# Reading a Nanobody Interface with a BolA Family Protein

An aspartate at the end of a helix, just before the chain turns into a strand, marks this site on a BolA family transcriptional regulator from Robiginitomaculaceae. What does a nanobody need to fit around it?

Target: MGHIASLIKEKLEANFSPSHLEIIDQSHQHAHHAGAKAHAEQHGHAPGSGESHFHVIIVSEKFKGQGLLARHRAVMDVLADVMDGHVHALSLDAKAP

Starting nanobody: EVQLLESGGGEVQPGGSLRLSCAASGFSVSTYQMSWYRQAPGKQREWVSTIDPRGRLRYAESVKGRFTISRDNAKNTLYLQMSSLRAEDTAVYYCATLDFRLIGGILYITRYWGQGTLVTVKP

In silico complex, binder last:
């Protein structure tokens, strides 16, 4: 697990006590995505470098009674600083049990 | 449609000041995380500063104490006040925001960029 993935794990465990947590580095799957192509001339780092794209699956009792947008916002509030640096994209599946 | 238009770049002497603006349309600057990045010729684009929806401010170590990020919600505009400028601050400066899309119960978050404004600090 890379440094950014470990930081995501630590933050989500501390704030949501999840019953299931998956953090998937998808950087190689998105190296040649349309968004990466649009940024090619502005691109300052190698295509396919790790920890730029993530998929996160989180299941927590704390999401019970929250609408879909509210639970996703709660997670993104916790991960706000992760999006400042190298991470370009994140997809999030936040579920109640 | 999200659109970001930077302005305010130009040439400045060392120690000088500039204020960059980023006019946003298609969303509210108060709703999403707004950031400045910069890219010098031949270098990787690097993060400079962020203001989040709650107004919390974050800065790269290289610019702390010299740059101030702010926003004007009424004008839907993000700002970067740069002072004590140095030659190493020469770069194209980019405004950025996050695009949010909820598809099939999954939230997709992607960073979008403006076209950039050039700041040149003379030797």
């Amino acid at each position: 697990m890379g440094h950014i993935a470990s930081l995501i794990k630590e933050k989500l465990e501390a704030n949501f006590s999840p019953s299931h947590l998956e953090i998937i580095d998808q950087s190689h799957q998105h190296a040649h995505h349309a968004g990466a192509k649009a940024h090619a001339e502005q691109h300052g780092h190698a295509p396919g470098s790790g920890e730029s794209h993530f998929h996160v699956i989180i299941v927590s009792e704390k999401f019970k009674g929250q609408g879909l947008l509210a639970r996703h916002r709660a997670v993104m509030d916790v991960l706000a600083d992760v999006m400042d640096g190298h991470v370009h994209a994140l997809s999030l599946d936040a579920k109640a049990p | 449609e999200v659109q970001l238009l930077e302005s305010g770049g130009g040439e400045v002497q060392p120690g000088g000041s500039l204020r960059l603006s980023c006019a946003a349309s298609g969303f509210s600057v108060s709703t999403y995380q707004m950031s400045w990045y910069r890219q010098a010729p031949g270098k990787q684009r690097e993060w400079v500063s962020t203001i989040d929806p709650r107004g919390r401010l974050r800065y790269a170590e290289s610019v702390k104490g010299r740059f101030t990020i702010s926003r004007d919600n009424a004008k839907n505009t993000l700002y970067l006040q740069m002072s004590s400028l140095r030659a190493e601050d020469t770069a194209v400066y980019y405004c950025a925001t996050l695009d949010f899309r909820l598809i099939g119960g999954i939230l997709y978050i992607t960073r979008y960029w403006g076209q950039g404004t050039l700041v040149t600090v003379k030797p």

Numbering runs sequentially along each chain, without an antibody scheme. Every structure and every change in binding here is a prediction, not a measurement.

That aspartate, target Asp84, is initially surrounded by binder Gln33, Tyr37, Trp47, Thr50 and Arg58. The binder's third binding loop, CDR3, lies along the neighbouring strand, pairing its backbone with target His88, Leu90 and Leu92. Each trial edits the best design so far, beginning with the starting nanobody.

## CDR3 along the target strand

Trial 1. What does Leu107→Ile, a shift in side-chain branching within CDR3, do?

Result: It is predicted to be neutral and is not kept. Isoleucine preserves both the contact with target His72 and the backbone pairing with Leu92, so either aliphatic shape seems to serve here.

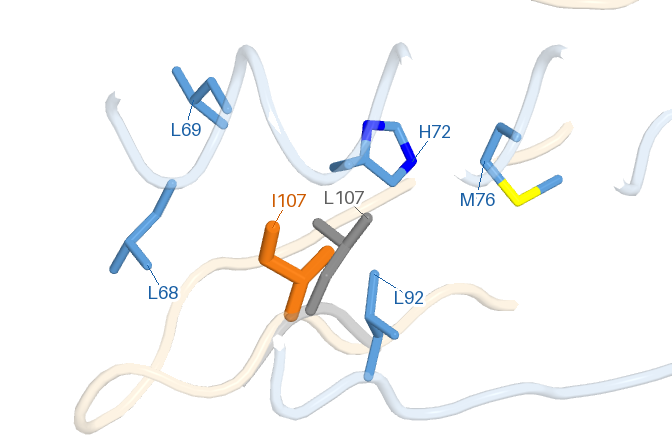
Leu107→Ile, with the old side chain gray, the new one orange, and target residues including His72, Met76 and Leu92 blue. These views use one predicted model apiece and draw its polar contacts as dashes; only those that persist from model to model count as bonds in the text.

Trial 2. How about editing both its neighbours, with Ile106→Leu/Tyr108→His?

Result: This is a poorer predicted binder, and it is set aside. The original residues rest against target Asp93 and Ser91, respectively. The variant cannot be placed reliably, so no new contacts explain the decline.

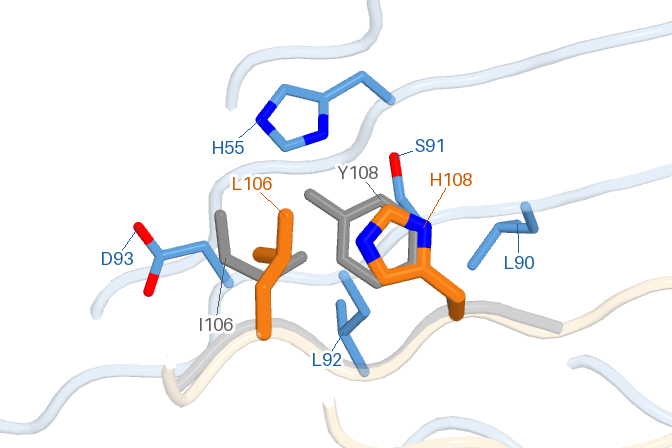
Ile106→Leu/Tyr108→His beside target Ser91, Leu92 and Asp93.

Trial 3. What follows from Leu102→Ile/Arg111→His, farther apart in CDR3?

Result: Predicted binding is about unchanged, and neither edit stays. Binder residue 102 trades target Leu68 for His72. Like arginine, the histidine hydrogen-bonds to the backbones of target Met83 and His88, which may explain the tolerance.

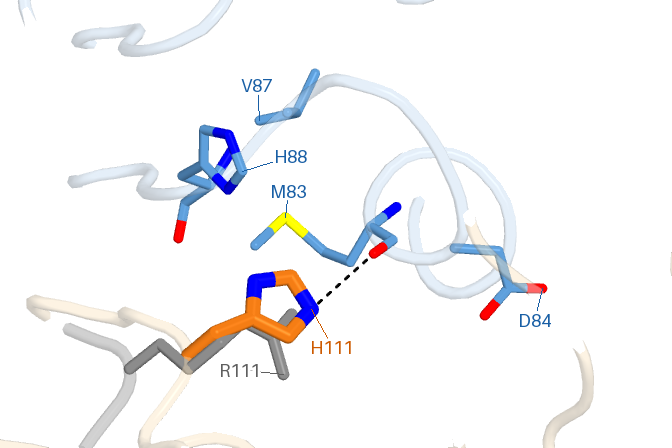
Arg111→His near target Met83, Val87 and His88.

Trial 4. Suppose CDR3 takes an aromatic ring and an amide, Ile106→Tyr/Leu107→Gln?

Result: The variant is predicted to bind far more weakly and is dropped. Aliphatic side chains that lie against target Asp93 and His72 become bulkier or more polar. Disrupted packing is plausible, but no dependable structure shows it.

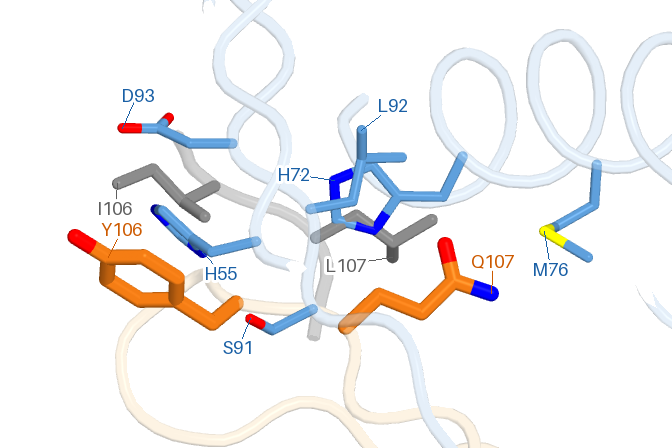
Ile106→Tyr/Leu107→Gln with target His72, Met76, Leu92 and Asp93.

## Between the helical face and the strand

Trial 5. What comes of Gln33→Leu/Ile109→Trp, in CDR1 and CDR3?

Result: The pair is predicted to be neutral and is left behind. Binder residue 33 exchanges its hydrogen bond to target Asp84 for contact with Ala80. Tryptophan retains isoleucine's contacts with target Met76 and Leu90 and also reaches Val75 and Met83. Touching more of the target need not improve a design.

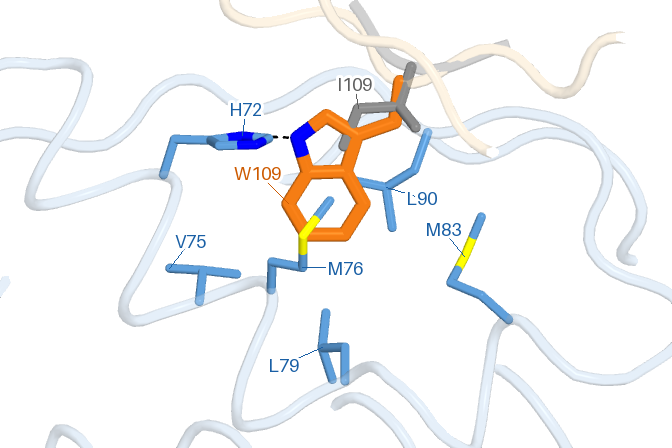
Ile109→Trp among target Val75, Met76, Met83 and Leu90.

Trial 6. How does Thr50→Asp/Tyr108→Leu, in CDR2 and CDR3, fare?

Result: Predicted binding stays level, so the starting design remains. Leucine meets target Ser91 as tyrosine does, but aspartate loses threonine's hydrogen bond to target Asp84. The binder shifts, and its Gln33 and Trp47 leave that residue too. New contacts with target Met83 and His88 may compensate.

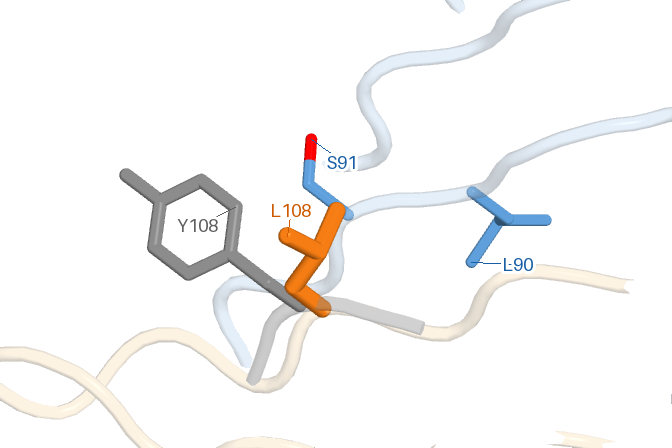
Tyr108→Leu beside target Leu90 and Ser91.

Trial 7. What if Ile109→Ala shortens a CDR3 side chain to a methyl group?

Result: The variant is a better predicted binder and becomes the best design so far. Alanine gives up packing against target Met76 and Leu90 but keeps the backbone bond to Leu90. Binder Leu107 now reaches target Met76, and binder Gly105 hydrogen-bonds to target His72, although binder Gln33 loses its bond to target Asp84. A smaller residue may let the surrounding loop settle more closely.

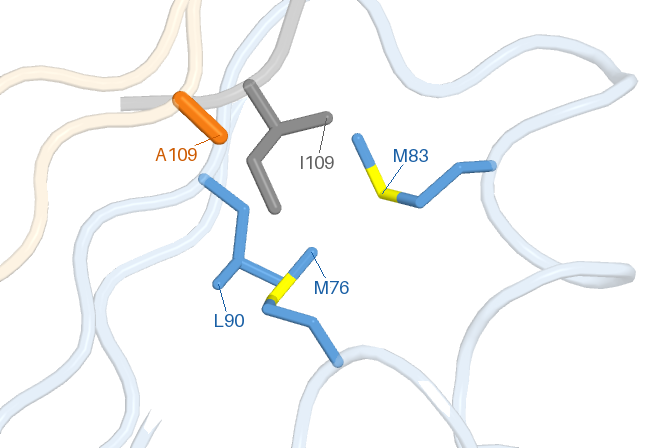
Ile109→Ala with target Met76, Met83 and Leu90.

Trial 8. What happens with Arg54→Lys/Arg111→Glu, keeping a charge in CDR2 and reversing one in CDR3?

Result: The pair is predicted to be strongly deleterious and is discarded. Beforehand, binder Arg54 forms a salt bridge with target Asp77, and binder Arg111 bonds to the backbone of target Met83. Glutamate cannot donate that hydrogen bond and might be repelled by target Asp84. However, the variant's placement is uncertain, and either edit could contribute.

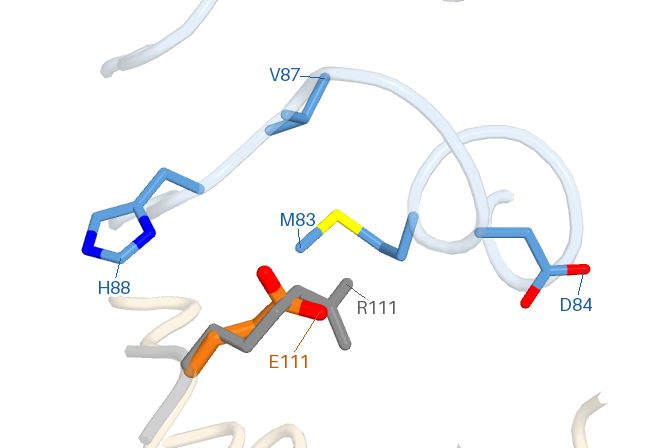
Arg111→Glu, laid onto the earlier design's pose, near target Met83, Asp84 and His88.

Trial 9. And Tyr108→Leu/Arg111→Ser, both in CDR3?

Result: This is a far poorer predicted binder and goes no further. Leucine still touches target Ser91, while serine bonds to the backbones of target Val87 and His88 but not Met83. The binder shifts, its Trp47 and Thr50 losing target Asp84 and its Arg54 losing target Asp77. Since the leucine is tolerated in trial 6, suspicion falls on the short serine.

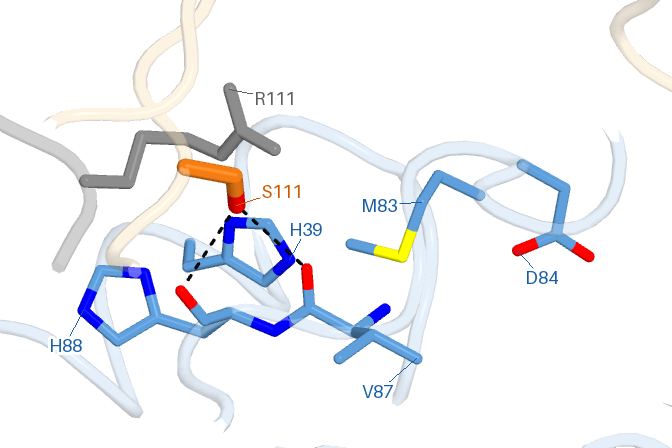
Arg111→Ser near target Met83, Asp84, Val87 and His88.

## The turn after the helix and the adjoining strand

Trial 10. What does Gln33→Arg/Leu98→Tyr do, in CDR1 and at the base of CDR3?

Result: The predicted effect is neutral, and the pair is not adopted. Where glutamine only grazes the target, arginine forms a salt bridge with Asp84. Tyrosine keeps leucine's contact with target Met83 and bonds to the backbones of Met83 and Val87. Losing the bond from binder Gly105 to target His72 may offset these gains.

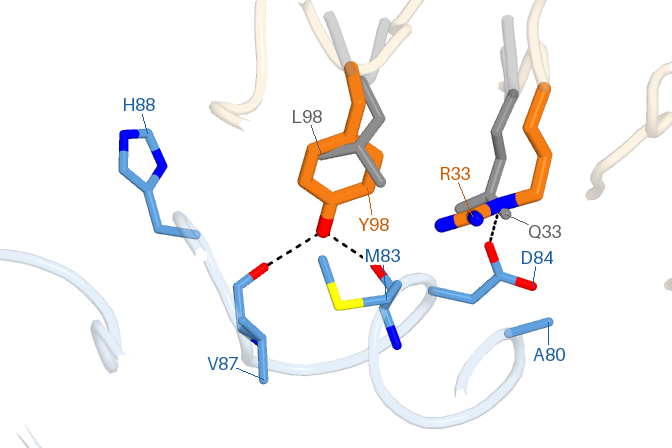
Gln33→Arg/Leu98→Tyr around target Met83, Asp84 and Val87.

Trial 11. How does CDR3 respond to a small amide, Leu107→Asn?

Result: The variant is predicted to bind more weakly, so leucine stays. Asparagine keeps target His72 and the backbone pairing, and adds a hydrogen bond to the backbone of target Leu68. It loses leucine's packing against target Met76 and Leu92, suggesting that nonpolar contact matters more here.

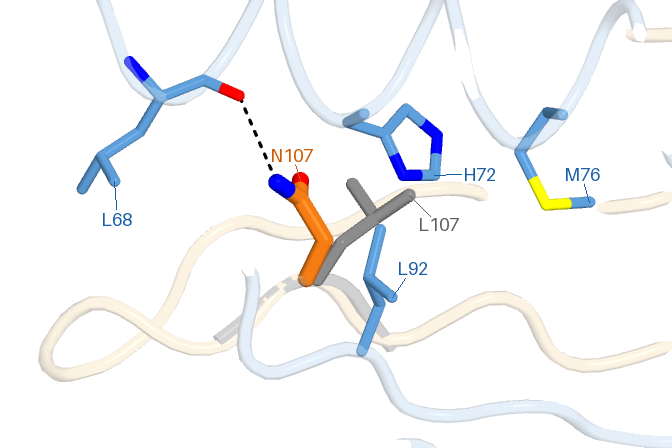
Leu107→Asn among target Leu68, His72, Met76 and Leu92.

Trial 12. What about Phe100→Leu/Arg111→Lys, toward opposite ends of CDR3?

Result: The pair is predicted to be beneficial, and both edits carry forward. Leucine gives up phenylalanine's contact with target Met76 and only brushes Arg73. Lysine preserves arginine's contacts and adds hydrogen bonds to the backbones of target Gly85 and Val87. Its ammonium group plausibly suits the carbonyl oxygens of this turn, though neither edit is tested alone.

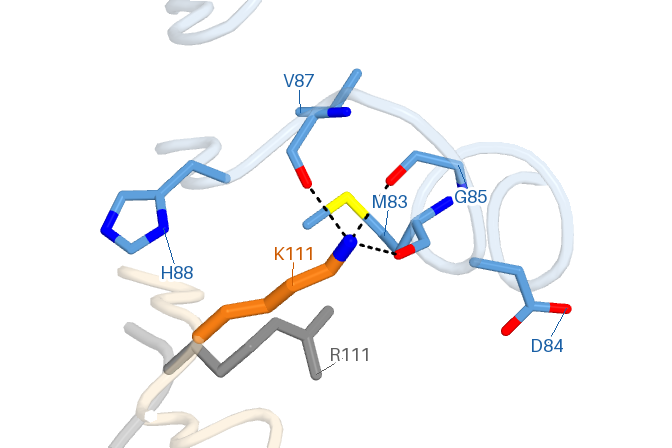
Arg111→Lys with target Met83, Gly85, Val87 and His88.

Trial 13. What does Tyr108→His do by itself?

Result: It is predicted to be neutral, and tyrosine remains. Tyrosine lies against target Ser91, whereas histidine scarcely reaches Ser91 or Leu90, so that packing seems dispensable. This points toward Ile106→Leu as the liability in trial 2, although the surrounding design differs.

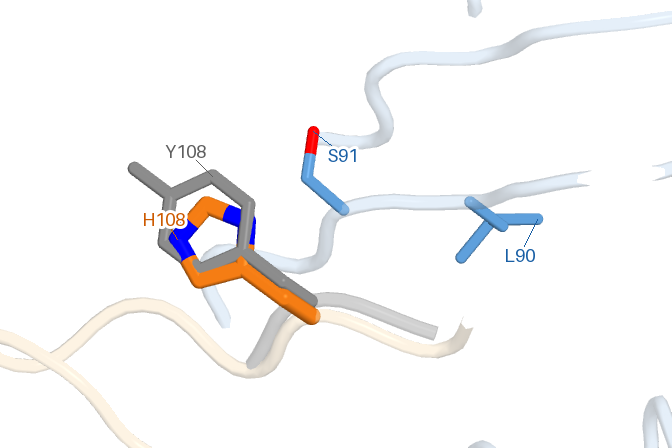
Tyr108→His beside target Leu90 and Ser91.

Trial 14. Suppose Ala109→Thr puts a branched, polar side chain into CDR3?

Result: The edit is predicted to be deleterious and is not kept. Threonine adds a side-chain hydrogen bond to the backbone of target Leu90. Yet binder Leu107 loses its packing against target Met76 and Leu92, and binder Leu102 leaves target His72. Binder Asp52 also approaches the like-charged target Asp77. The local gain apparently costs the wider fit.

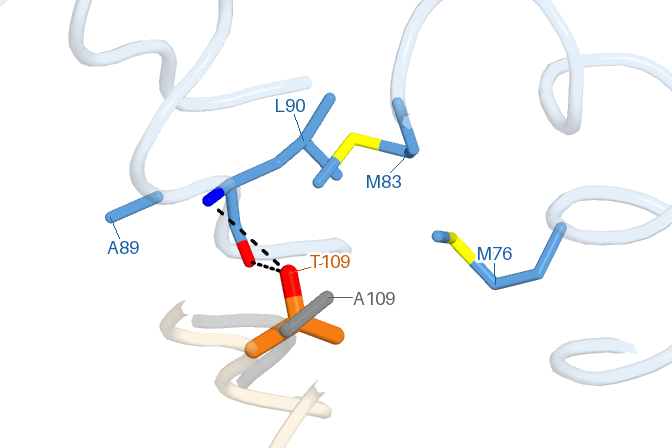
Ala109→Thr near target Met76, Met83, Ala89 and Leu90.

Trial 15. Where does Arg54→His/Ala109→Leu, in CDR2 and CDR3, lead?

Result: It gives a poorer predicted binder, and neither edit stays. Histidine loses the salt bridge to target Asp77. Leucine adds packing against target Met76 and Leu90, while binder Leu107 again loses target Met76. The two leucines may compete for space, but the lost salt bridge could matter as well.

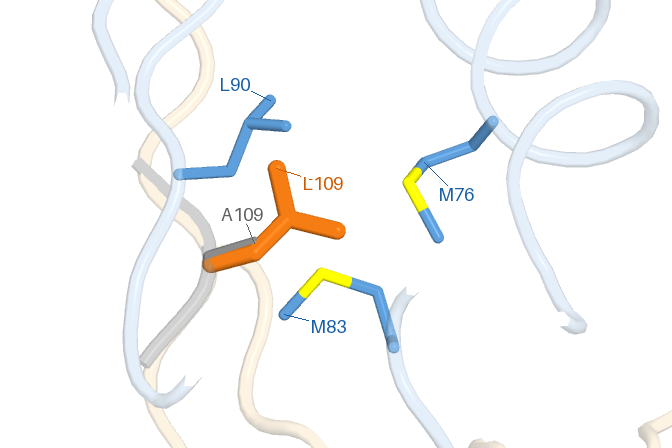
Ala109→Leu with target Met76, Met83 and Leu90.

## Around target Asp84 and His72

Trial 16. What is the effect of Tyr32→His/Gln33→Arg, side by side in CDR1?

Result: The variant is predicted to bind more tightly, and both edits are kept. Binder residue 32 makes no lasting target contact in either form. Arginine replaces glutamine's glancing contacts with packing against target Ala80 and a salt bridge to Asp84. Charge pairing is a likely contributor, but the same arginine belongs to a neutral pair in trial 10, so its partner edit may matter.

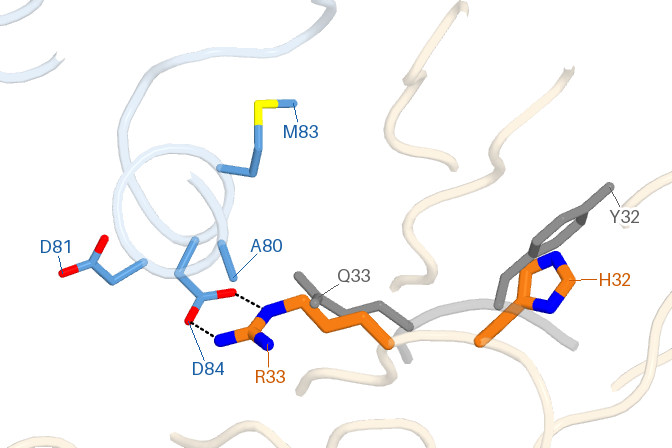
Tyr32→His/Gln33→Arg with target Ala80, Asp81, Met83 and Asp84.

Trial 17. How does an aromatic ring fare in CDR3, with Leu107→Tyr?

Result: Weaker binding is predicted, and leucine is retained. Tyrosine hydrogen-bonds to target His72 and still touches Met76, but its backbone pairs with target Leu90 instead of Leu92. In the shifted complex, binder Tyr37 and Trp47 lose target Asp84. The ring seems to fit only by displacing the binder.

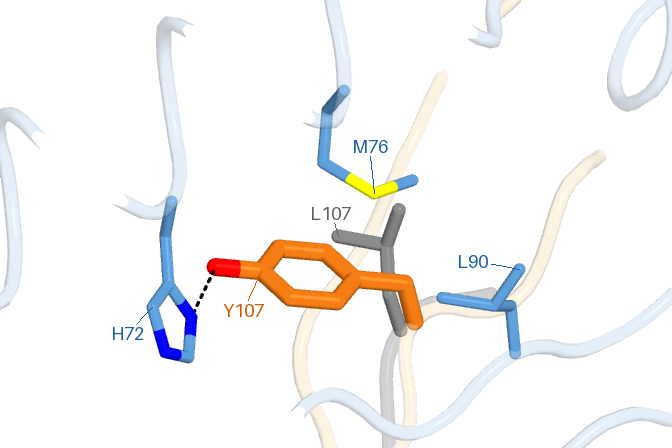
Leu107→Tyr near target His72, Met76 and Leu90, with the old binder laid onto the new pose.

Trial 18. What happens with Thr50→Gln/Gly105→Ser, in CDR2 and CDR3?

Result: The variant is predicted to bind far more weakly and is dropped. Glutamine hardly meets target Asp84, to which threonine hydrogen-bonds. Serine exchanges glycine's backbone bond to target His72 for one to Leu92. Because trial 6 tolerates losing the threonine, glycine's backbone freedom may be the issue, though glutamine's bulk could also interfere.

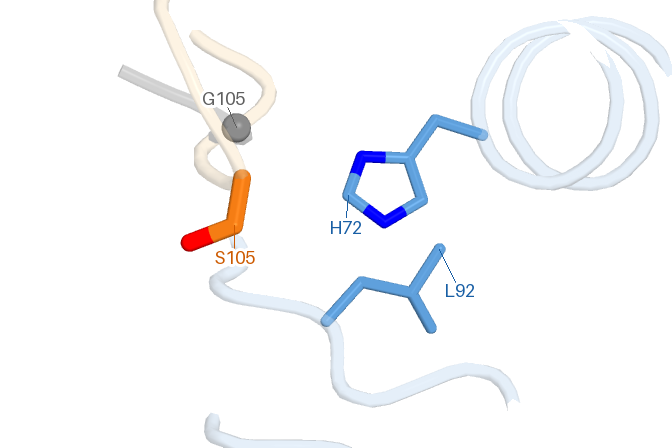
Gly105→Ser near target His72 and Leu92, with the old binder laid onto the new pose.

## The whole interface

The best design overall comes from trial 16 and carries Tyr32→His/Gln33→Arg/Phe100→Leu/Ile109→Ala/Arg111→Lys. It is a far better predicted binder than the start, and its interface is modelled with confidence.

Final nanobody: EVQLLESGGGEVQPGGSLRLSCAASGFSVSTHRMSWYRQAPGKQREWVSTIDPRGRLRYAESVKGRFTISRDNAKNTLYLQMSSLRAEDTAVYYCATLDLRLIGGILYATKYWGQGTLVTVKP

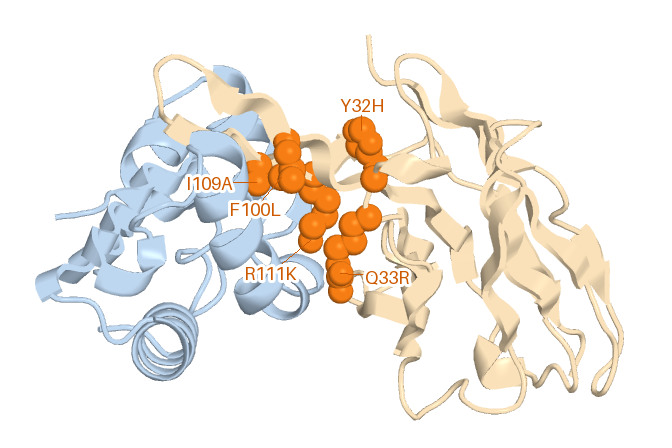
The final complex, with the target pale blue, the binder pale orange and side chains that differ from the start as orange spheres.

So what does this target want? The predictions favor a CDR3 backbone paired with target His88, Leu90 and Leu92. Along it, they favor an aliphatic residue at binder position 107 against target His72 and Met76, and a small alanine at binder position 109 that appears to leave it room. Binder position 111 seems to need a hydrogen-bond donor that reaches the backbone of target Met83, as lysine does, while binder position 108 is more forgiving.

Around target Asp84, the favored design offers positive charge from binder Arg33 and Arg58, hydrogen bonds from Tyr37 and Thr50, and packing from Trp47.

The predictions discourage an amide or tyrosine at binder position 107 and enlarging the alanine at 109. Less certainly, since the evidence comes from paired edits, they discourage glutamate or serine at 111 and replacing binder Gly105 or Ile106. Throughout, they favor judging a new contact together with whatever its neighbours give up.